The ferritin-like domain-containing protein from Anaerococcus posed a problem of mixed chemistry. Its helical surface set glycine, alanine and branched aliphatic side chains among serines, glutamines and carboxylates, with a loop running alongside. A partner had to cover the nonpolar groups while accommodating polar neighbours that are costly to strip of water.

The target sequence was: MNKEQLIQALQAIVSGLSNQAEMHMFQGKIFEDQEFTKLAEKYTDHAAEEREFQRRFIQRIFDLGGEVSLEAREPISLYKDPIDFIKADYEISKEGLTGIKDLTSSAISDHTTYDLLKEYYADEEDDMLWSESQLELAEKIGKENWLYAQL

The starting design, a minibinder of 70 residues, was: QGMSFMAKFFLKLYPKAKQDIKESEKDGKVSEEDLEEQEAFARALKSMLKAALKQQEFNQENRERRRRRR

A model of the two together, with the target as the first chain:
């Protein structure tokens, strides 16, 4: 993979993080308005982490001699039902992790980019595993008991 | 609704990535590690597209559900 292709892939990650961070921040506020304080904090923290990684990827693009772009985006669908959101987010996370893993493998000869991508993978995997555990818990204790636990 | 940014990005990058693999296979001077990196990049692009398409599908389903409740 040449340097230009790497910069373009990092730009795609930067653009994706804009979507993810904004969506998680809005969902966090929706859950806060519903009084699900624990969910609100979790997704607000996710959004902040995603913005921090986004800053690090932007800096990496600059260090590689690239430029960044800010693209217009399609509307993001938001959810009132927490379980419906977690299910959708979980399915996106699984496919996203596969992409990050393969991109990491493609960047192995660029040690700095490789290390950053590995850190990002670990953070996204942690988020995906958390989503999975919540969906399993909701199945085990029932949706209403699970929602009560999110107050 | 038009094609998402991620789908446009994939369509721009993927043909070139596949062409690079074909050229490297013919060159004979490209190391196995370099070819594996090229192949991983092509796989990464496909996974990014799959994620974007899945997100688009969920957005459409949720929007239709919200319209029906009006």
């Amino acid at each position: 993979m040449n340097k230009e292709q790497l910069i373009q892939a990092l730009q795609a990650i930067v653009s994706g993080l804009s979507n993810q961070a904004e969506m998680h921040m809005f969902q966090g506020k929706i859950f806060e308005d519903q009084e699900f304080t624990k969910l609100a904090e979790k997704y607000t923290d996710h959004a902040a982490e995603e913005r921090e990684f986004q800053r690090r990827f932007i800096q990496r693009i600059f260090d590689l001699g690239g430029e960044v772009s800010l693209e217009a985006r399609e509307p993001i669908s938001l959810y009132k039902d927490p379980i419906d959101f977690i299910k959708a987010d979980y399915e996106i996370s699984k496919e996203g992790l596969t992409g990050i893993k393969d991109l990491t493998s493609s960047a192995i000869s660029d040690h700095t980019t490789y290390d950053l991508l590995k850190e990002y993978y670990a953070d996204e995997e942690d988020d995906m595993l958390w989503s999975e555990s919540q969906l399993e818990l909701a199945e085990k204790i029932g949706k209403e008991n699970w929602l009560y636990a999110q107050l | 609704q038009g094609m998402s940014f991620m789908a446009k990005f994939f369509l721009k990058l993927y043909p070139k990535a596949k062409q690079d693999i074909k050229e490297s296979e013919k060159d004979g001077k490209v190391s196995e590690e370099d070819l594996e990196e090229q192949e991983a990049f092509a796989r990464a692009l496909k996974s990014m597209l799959k994620a974007a398409l899945k997100q688009q599908e969920f957005n459409q389903e949720n929007r239709e559900r919200r319209r029906r409740r009006r």

All structures here were computed, and every effect on binding is a prediction drawn from them, not a measurement.

Two binder helices formed the starting interface. The first lay against target Gln5, Gln8, Ala12, Ser15 and Glu71. The second ran from target Ile108 past Leu103 and Ile92 to the loop around Ser77, with binder Arg43 forming a salt bridge to target Asp102 along the way. Each variant was made from the running best and compared with it.

The first variant combined F9V and A44G. Binder Phe9, in the first helix, had touched target Gln8 and Ala12, while Ala44, in the second, had rested on target Asp102 and Leu103. The result was a better predicted binder, which became the running best. Val9 kept both partners, Gly44 only grazed the target, and binder Phe10 and Leu13 both reached target Ala9, with Leu13 also meeting Gln5. Removing bulk may have let the helices settle closer, although the two replacements were not tested separately.

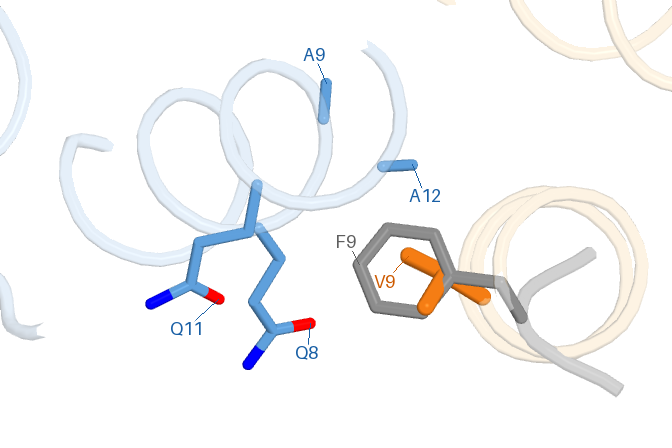
F9V is shown with the old side chain in gray, the new one in orange, and target Gln8, Ala9, Gln11 and Ala12 in blue. These views use one predicted model apiece and draw its polar contacts as dashes; the discussion ignores those that don't recur across predictions.

F5Y and V9Q altered the first helix, where Phe5 had met target Ser15 and Glu71, and Val9 target Gln8 and Ala12. The modelled interface deteriorated, and the pair was set aside. Tyr5 preserved the old contacts, but Gln9 retained only Ala12, and binder Phe10 lost target Ala9. A polar amide may have been ill suited to lie against an alanine methyl group, though the added tyrosine hydroxyl could also have contributed.

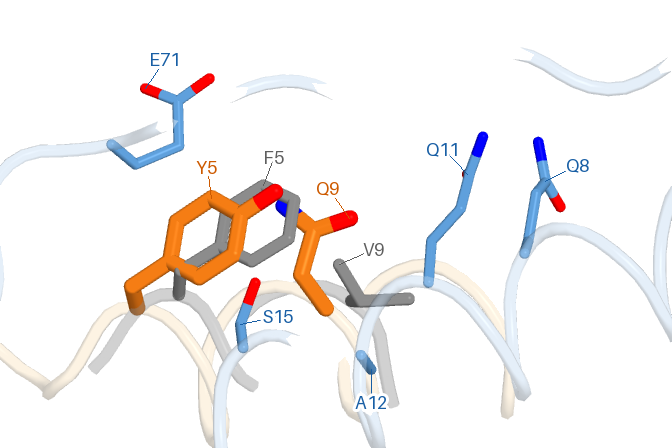
F5Y and V9Q are shown with target Gln8, Ala12, Ser15 and Glu71.

The next variant carried M6I, L13A, A40R and A51F. In the first helix, Met6 had touched target Ala12, and Leu13 target Gln5, Gln8 and Ala9. In the second, Ala40 had faced target Ser105 and Ser106, and Ala51 target Glu95. A large predicted loss ruled the combination out. The binder could not be placed reliably, so crowding by the large side chains that replaced the two alanines remained a conjecture.

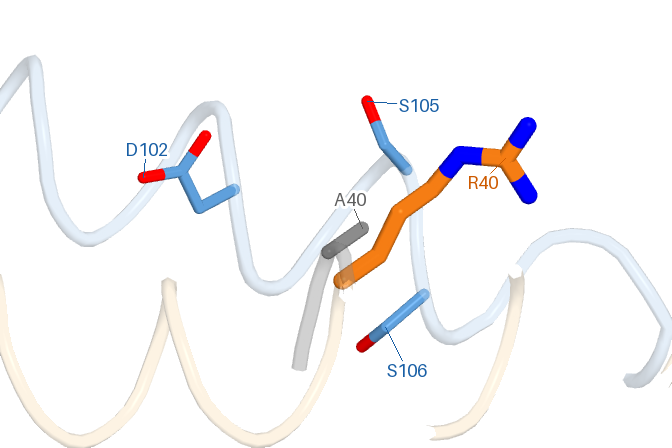
A40R is shown with target Asp102, Ser105 and Ser106.

Q1K changed the binder's amino-terminal residue, which had only brushed target Glu74. Predicted binding was essentially unchanged, and Gln1 stayed. Lys1 found no lasting partner, perhaps because a charge on a mobile chain end remains well solvated even near a carboxylate.

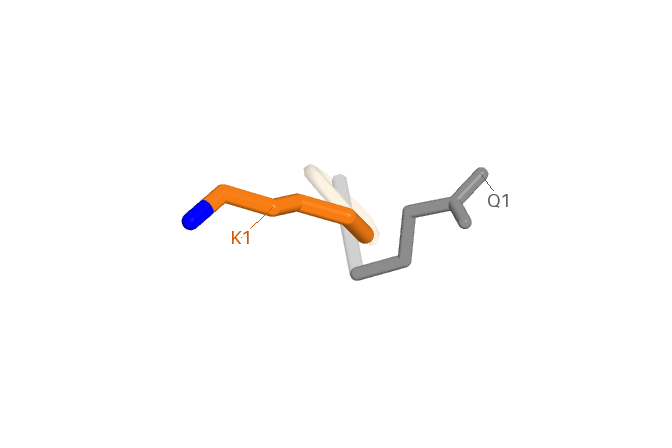
Q1K is shown with no target residue near enough to be drawn.

F10W was then paired with L45Q. Binder Phe10 had lain against target Ala9 and Ala12, whereas Leu45, in the second helix, had scarcely reached target Leu103. This was a much poorer predicted binder and was dropped. No dependable bound arrangement emerged, and this variant alone could not assign the loss to either the larger ring or the new amide.

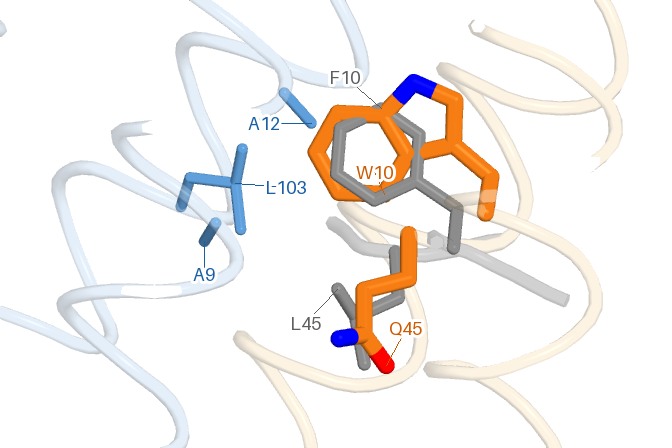
F10W and L45Q are shown with target Ala9, Ala12 and Leu103.

F10W was also made alone, enlarging the same ring over target Ala9 and Ala12. The modelled interface improved, and Trp10 entered the running best. The indole touched target Ala12, Ile13 and Leu103, apparently spanning nonpolar groups on two helices that the phenyl ring had not bridged. Nearby, binder Met6 shifted to target Ser15 and Gly16. The comparison implicated L45Q in the preceding loss: since Leu45 made so little target contact, it may have served the binder's own hydrophobic core.

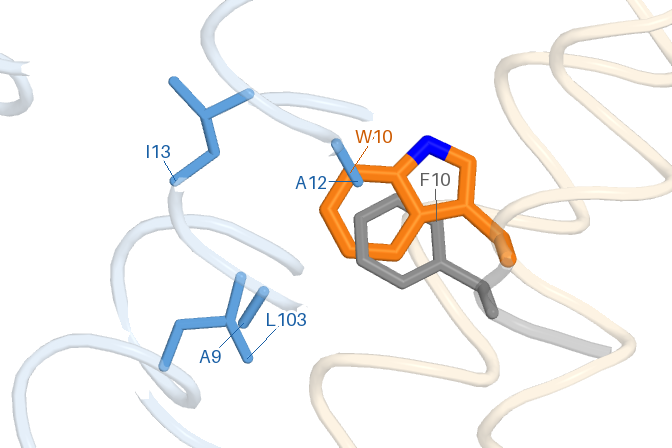
F10W is shown with target Ala9, Ala12, Ile13 and Leu103.

One helical turn along, L13F replaced a leucine that now rested on target Gln8. The predicted loss was large, and Leu13 was retained. The variant had no reliable placement on the target. A rigid aromatic ring plausibly needed more room than this position offered.

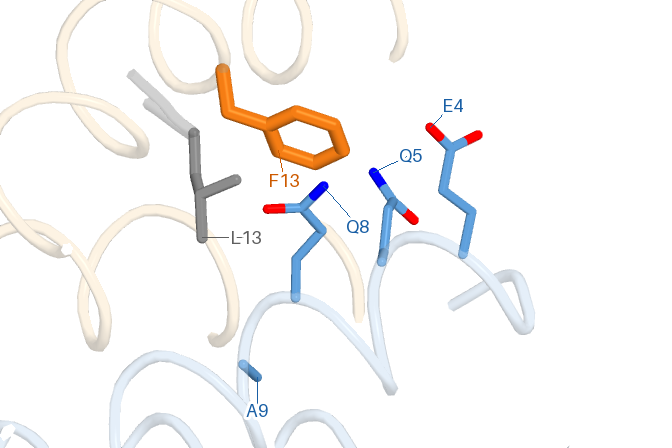
L13F is shown with target Glu4, Gln5, Gln8 and Ala9.

K16Y and E37S changed one residue in each helix. Binder Lys16 had made glancing contact with target Gln5, while Glu37 had lain against target Ile108 and hydrogen-bonded to Ser109. The modelled interface deteriorated sharply, and neither replacement was kept. Serine may have been too short to cover Ile108, or tyrosine too bulky for its site, but there was no trustworthy complex from which to decide.

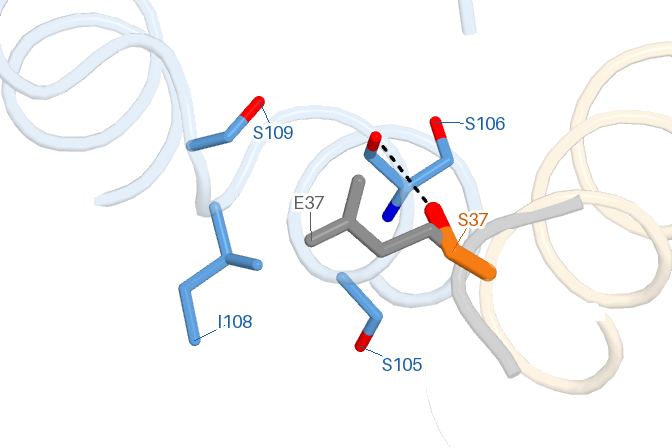
E37S is shown with target Ser105, Ser106, Ile108 and Ser109.

Near the start of the first helix, F5P replaced a residue that had touched target Glu71 and made a backbone hydrogen bond to target Glu74. Predicted binding held about level, so the running best kept Phe5. Pro5 lay against target Ala72 and Glu74, and the distant salt bridge from binder Arg65 to target Asp84 disappeared. Proline was probably tolerated because the first turn of a helix does not need its backbone NH groups for helical hydrogen bonds.

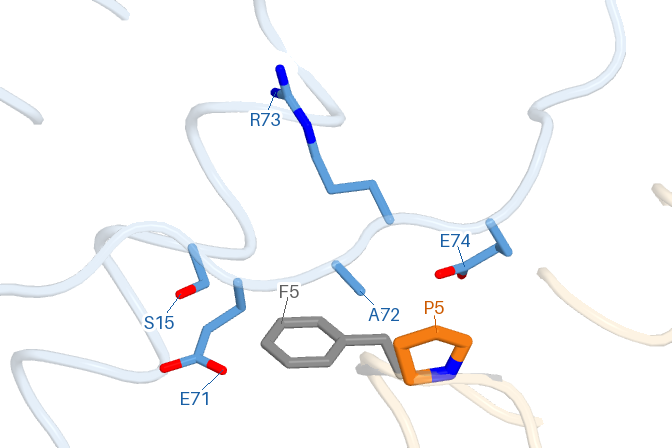
F5P is shown with target Ser15 and the loop from Glu71 to Glu74.

R43E, A51L, R65S and R66K all fell in the second helix. Binder Arg43 and Arg65 had formed salt bridges with target Asp102 and Asp84, respectively. Ala51 had touched target Glu95, and Arg66 had skimmed target Leu78 and Lys80. The variant was a far poorer predicted binder, without a well-defined complex, and was discarded. Placing a carboxylate opposite Asp102 was a likely source of repulsion, although its effect was not isolated.

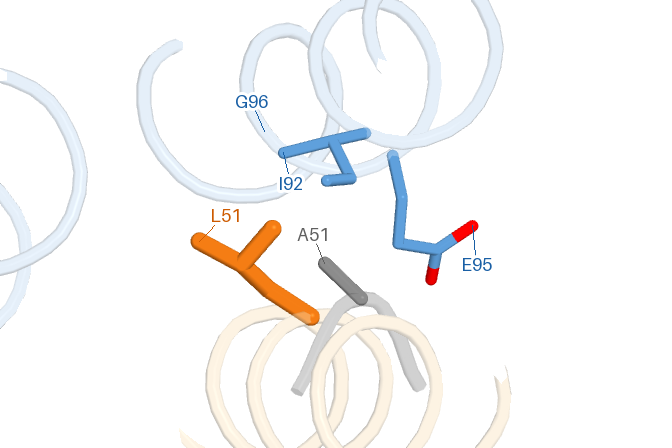
A51L is shown with target Ile92, Glu95 and Gly96.

R66M alone removed the binder charge lying at the fringe of target Leu78 and Lys80. There was no appreciable predicted gain or loss, and it was not adopted. Met66 leaned on Lys80, a contact perhaps too peripheral to matter.

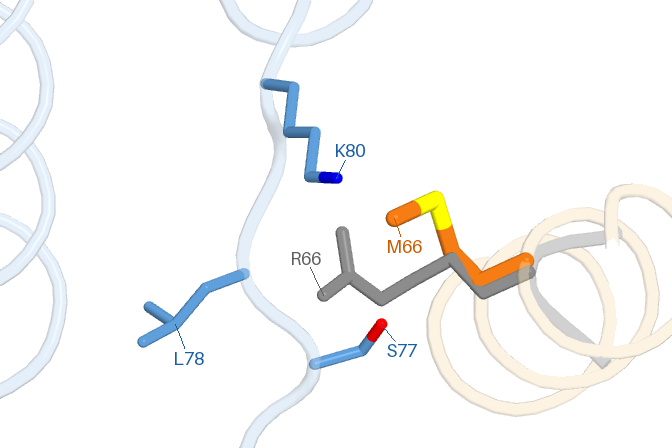
R66M is shown with target Ser77, Leu78 and Lys80.

Q38L replaced a second-helix glutamine in marginal contact with target Met1. A large predicted loss followed, leaving Gln38 in place. Leu38 had no persistent target partner, and binder Lys54 lost its contact with target Ile92. These small differences did not explain the size of the effect.

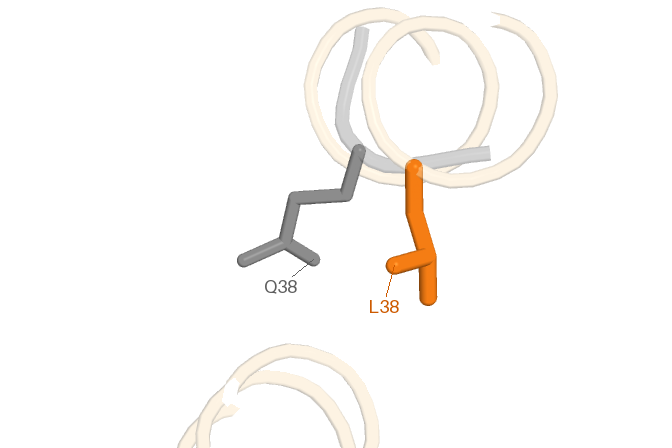
Q38L is shown with the old binder laid onto the new pose and no target residue close enough to be drawn.

Another variant joined A17M, E37D, F41Y and M48Q. Binder Ala17 had grazed target Gln5, and Glu37 had engaged target Ile108 and Ser109. Phe41 had sat among target Met1, Gln5, Ala9, Leu103 and Ser106, while Met48 had covered target Gly96 and Gly99. The modelled interface deteriorated severely, and the running best stood. No credible pose remained to inspect, but burying new polar groups at binder positions 41 and 48 could have carried a desolvation cost.

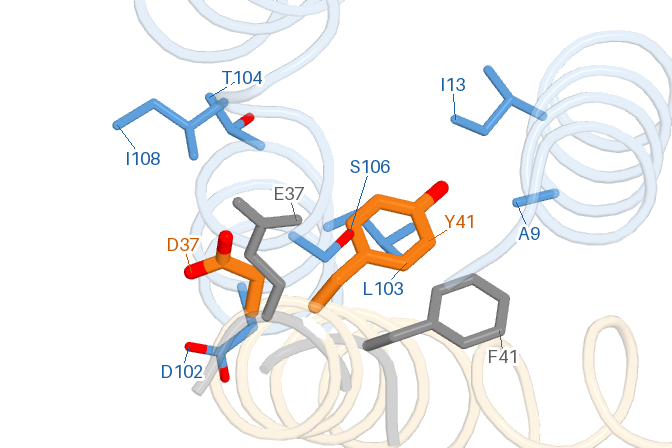
F41Y and E37D are shown with the variant laid onto the earlier design's pose, near target Ala9, Ile13, Leu103, Ser106 and Ile108.

L13I, M48L, F58K and R65M were made together. Binder Leu13 had touched target Gln8, Met48 the two target glycines, and Phe58 target Ala88, Glu91 and Ile92, while Arg65 had paired with target Asp84. The set was rejected as a much poorer predicted binder. Ile13 still met Gln8, and Leu48 touched target Ala12, Gly99 and Leu103. Lys58, however, turned to the target loop from Ser77 to Tyr79, Met65 had no stable partner, and the first helix shed contacts. The new loop hydrogen bonds apparently did not compensate for the disturbed packing.

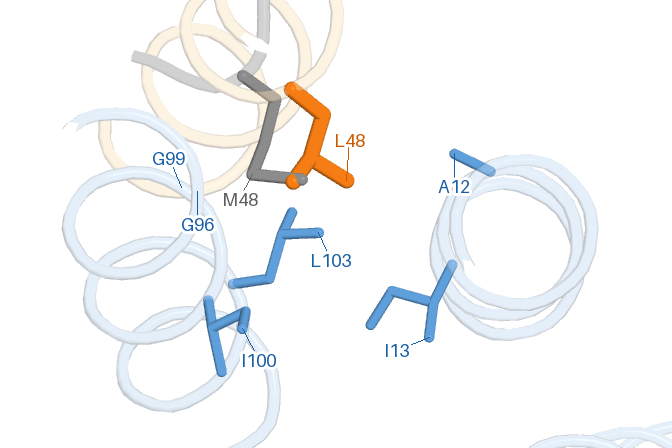
M48L is shown with target Ala12, Ile13, Gly96, Gly99, Ile100 and Leu103.

N62V removed a second-helix amide that had hydrogen-bonded to target Ser77 and the Leu78 backbone and had touched Tyr79. The variant was a comparable predicted binder, and Asn62 remained. Val62 rested on Ser77 and Tyr79, binder Asn59 gained hydrogen bonds to Ser77, and the salt bridge of binder Arg65 was lost. The gains and losses may have roughly cancelled.

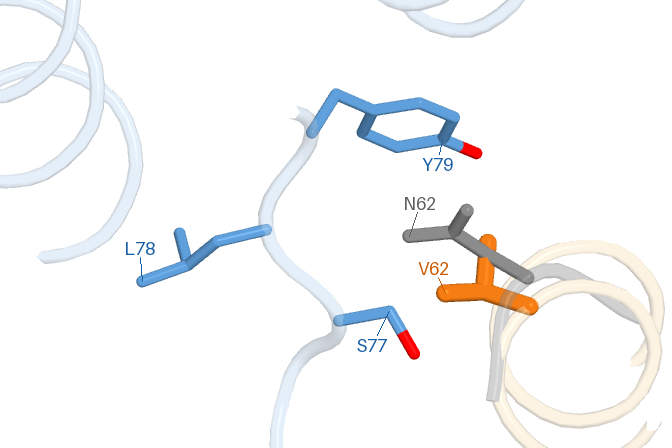
N62V is shown with target Ser77, Leu78 and Tyr79.

F5H, L13I, R43F and M48I involved both helices. Binder Phe5 had engaged target Glu71 and Glu74, Leu13 target Gln8, Arg43 target Asp102, and Met48 target Gly96 and Gly99. The combination brought a large predicted loss and went no further. Its bound position was uncertain. Removal of the charge opposite Asp102 and the introduction of two β-branched side chains into closely packed helices were both possible causes.

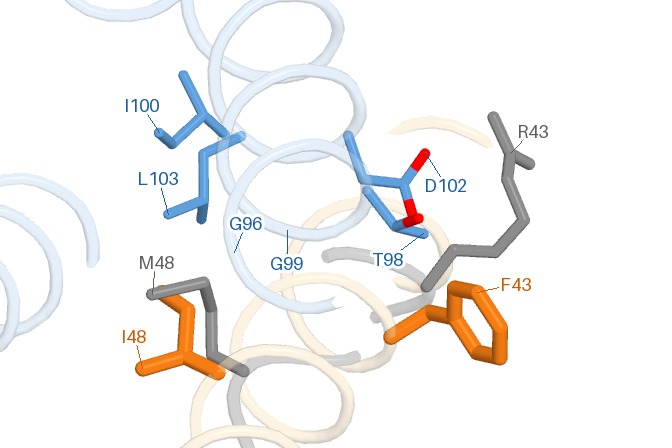
M48I and R43F are shown with target Gly96, Gly99, Asp102 and Leu103.

F5P recurred alongside E37L, N59Q and R66L. Binder Phe5 had met target Glu71 and Glu74, Glu37 target Ile108 and Ser109, and Asn59 target Ser77, while Arg66 had lightly touched target Leu78 and Lys80. A predicted gain carried all four into the running best. Pro5 lay along target Ala72, Arg73 and Glu74, and Leu37 against Ile108. Gln59 reached target Ile76 and hydrogen-bonded to the Ser77 backbone, whereas Leu66 made little contact. Because F5P alone had been neutral, the gain probably required its companions. The nonpolar pairing at position 37 and the longer amide at 59 were reasonable candidates, but neither was isolated.

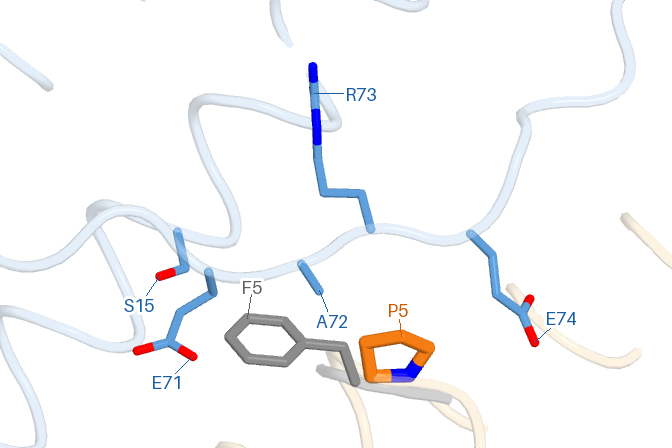
F5P is shown with target Ser15, Glu71, Ala72, Arg73 and Glu74.

A17V and F41V placed a valine in each helix. Binder Ala17 had hardly touched target Gln5, whereas Phe41 had contacted target Met1, Gln5, Ala9, Leu103 and Ser106. This far poorer predicted binder was not kept. It had no convincing placement, and valine was probably too small to fill the space left by the ring, although added bulk at position 17 could not be excluded as a cause.

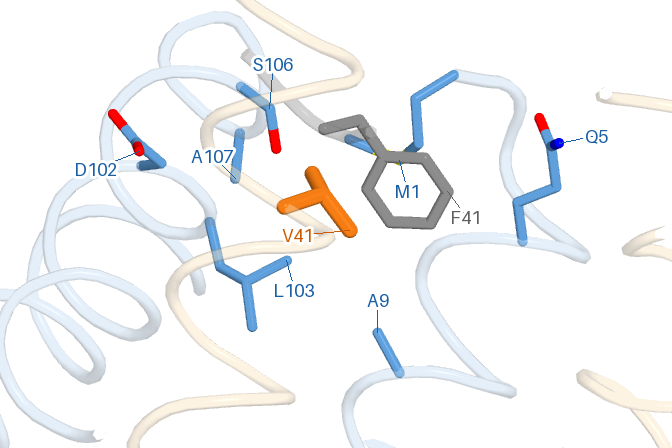
F41V is shown with the variant laid onto the earlier design's pose, near target Met1, Gln5, Ala9, Leu103 and Ser106.

The overall best design carried F5P, F9V, F10W, E37L, A44G, N59Q and R66L. It was a far better predicted binder than the starting design, and its interface was modelled with confidence.

Its sequence was: QGMSPMAKVWLKLYPKAKQDIKESEKDGKVSEEDLELQEAFARGLKSMLKAALKQQEFQQENRERLRRRR

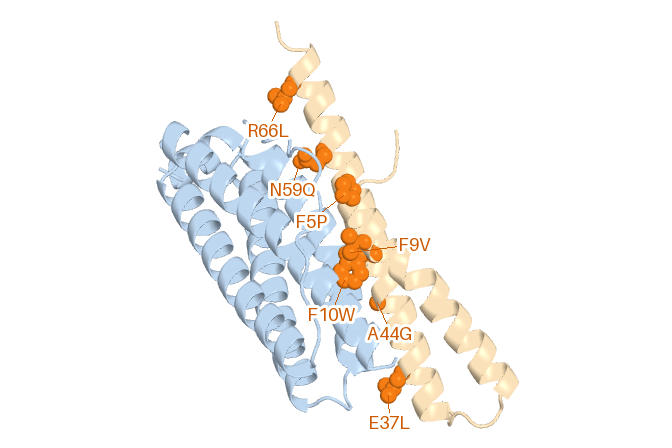
The whole final complex is shown with the target in pale blue, the binder in pale orange and the side chains that differ from the start as orange spheres.

The predictions favored a binder with a closely fitted nonpolar centre. The clearest preference was for tryptophan at binder position 10, spanning target Ala12, Ile13 and Leu103. Around it, the best design held Phe41 between target Ala9 and Leu103, flexible Met48 over target Gly96 and Gly99, Leu13 against target Gln8 and Ala9, and Met6 over target Ala12, Ser15 and Gly16. Smaller residues at binder positions 9 and 44 were favored as a pair. Farther out, with support only from combined replacements, the predictions favored leucine at 37 against target Ile108, a cation at 43 opposite target Asp102, an aromatic ring at 58 beside target Ile92, and glutamine at 59 reaching the target Ser77 backbone. Binder positions 1, 5, 62 and 66 each tolerated a change of chemistry.

The predictions argued against phenylalanine at binder position 13, leucine at 38 and glutamine at 45, the latter two despite minimal target contact at those sites. Less directly, they disfavored shrinking Phe41, adding polar groups at 9, 41 or 48, enlarging the alanines at 40 and 51, and removing or reversing the charge at 43.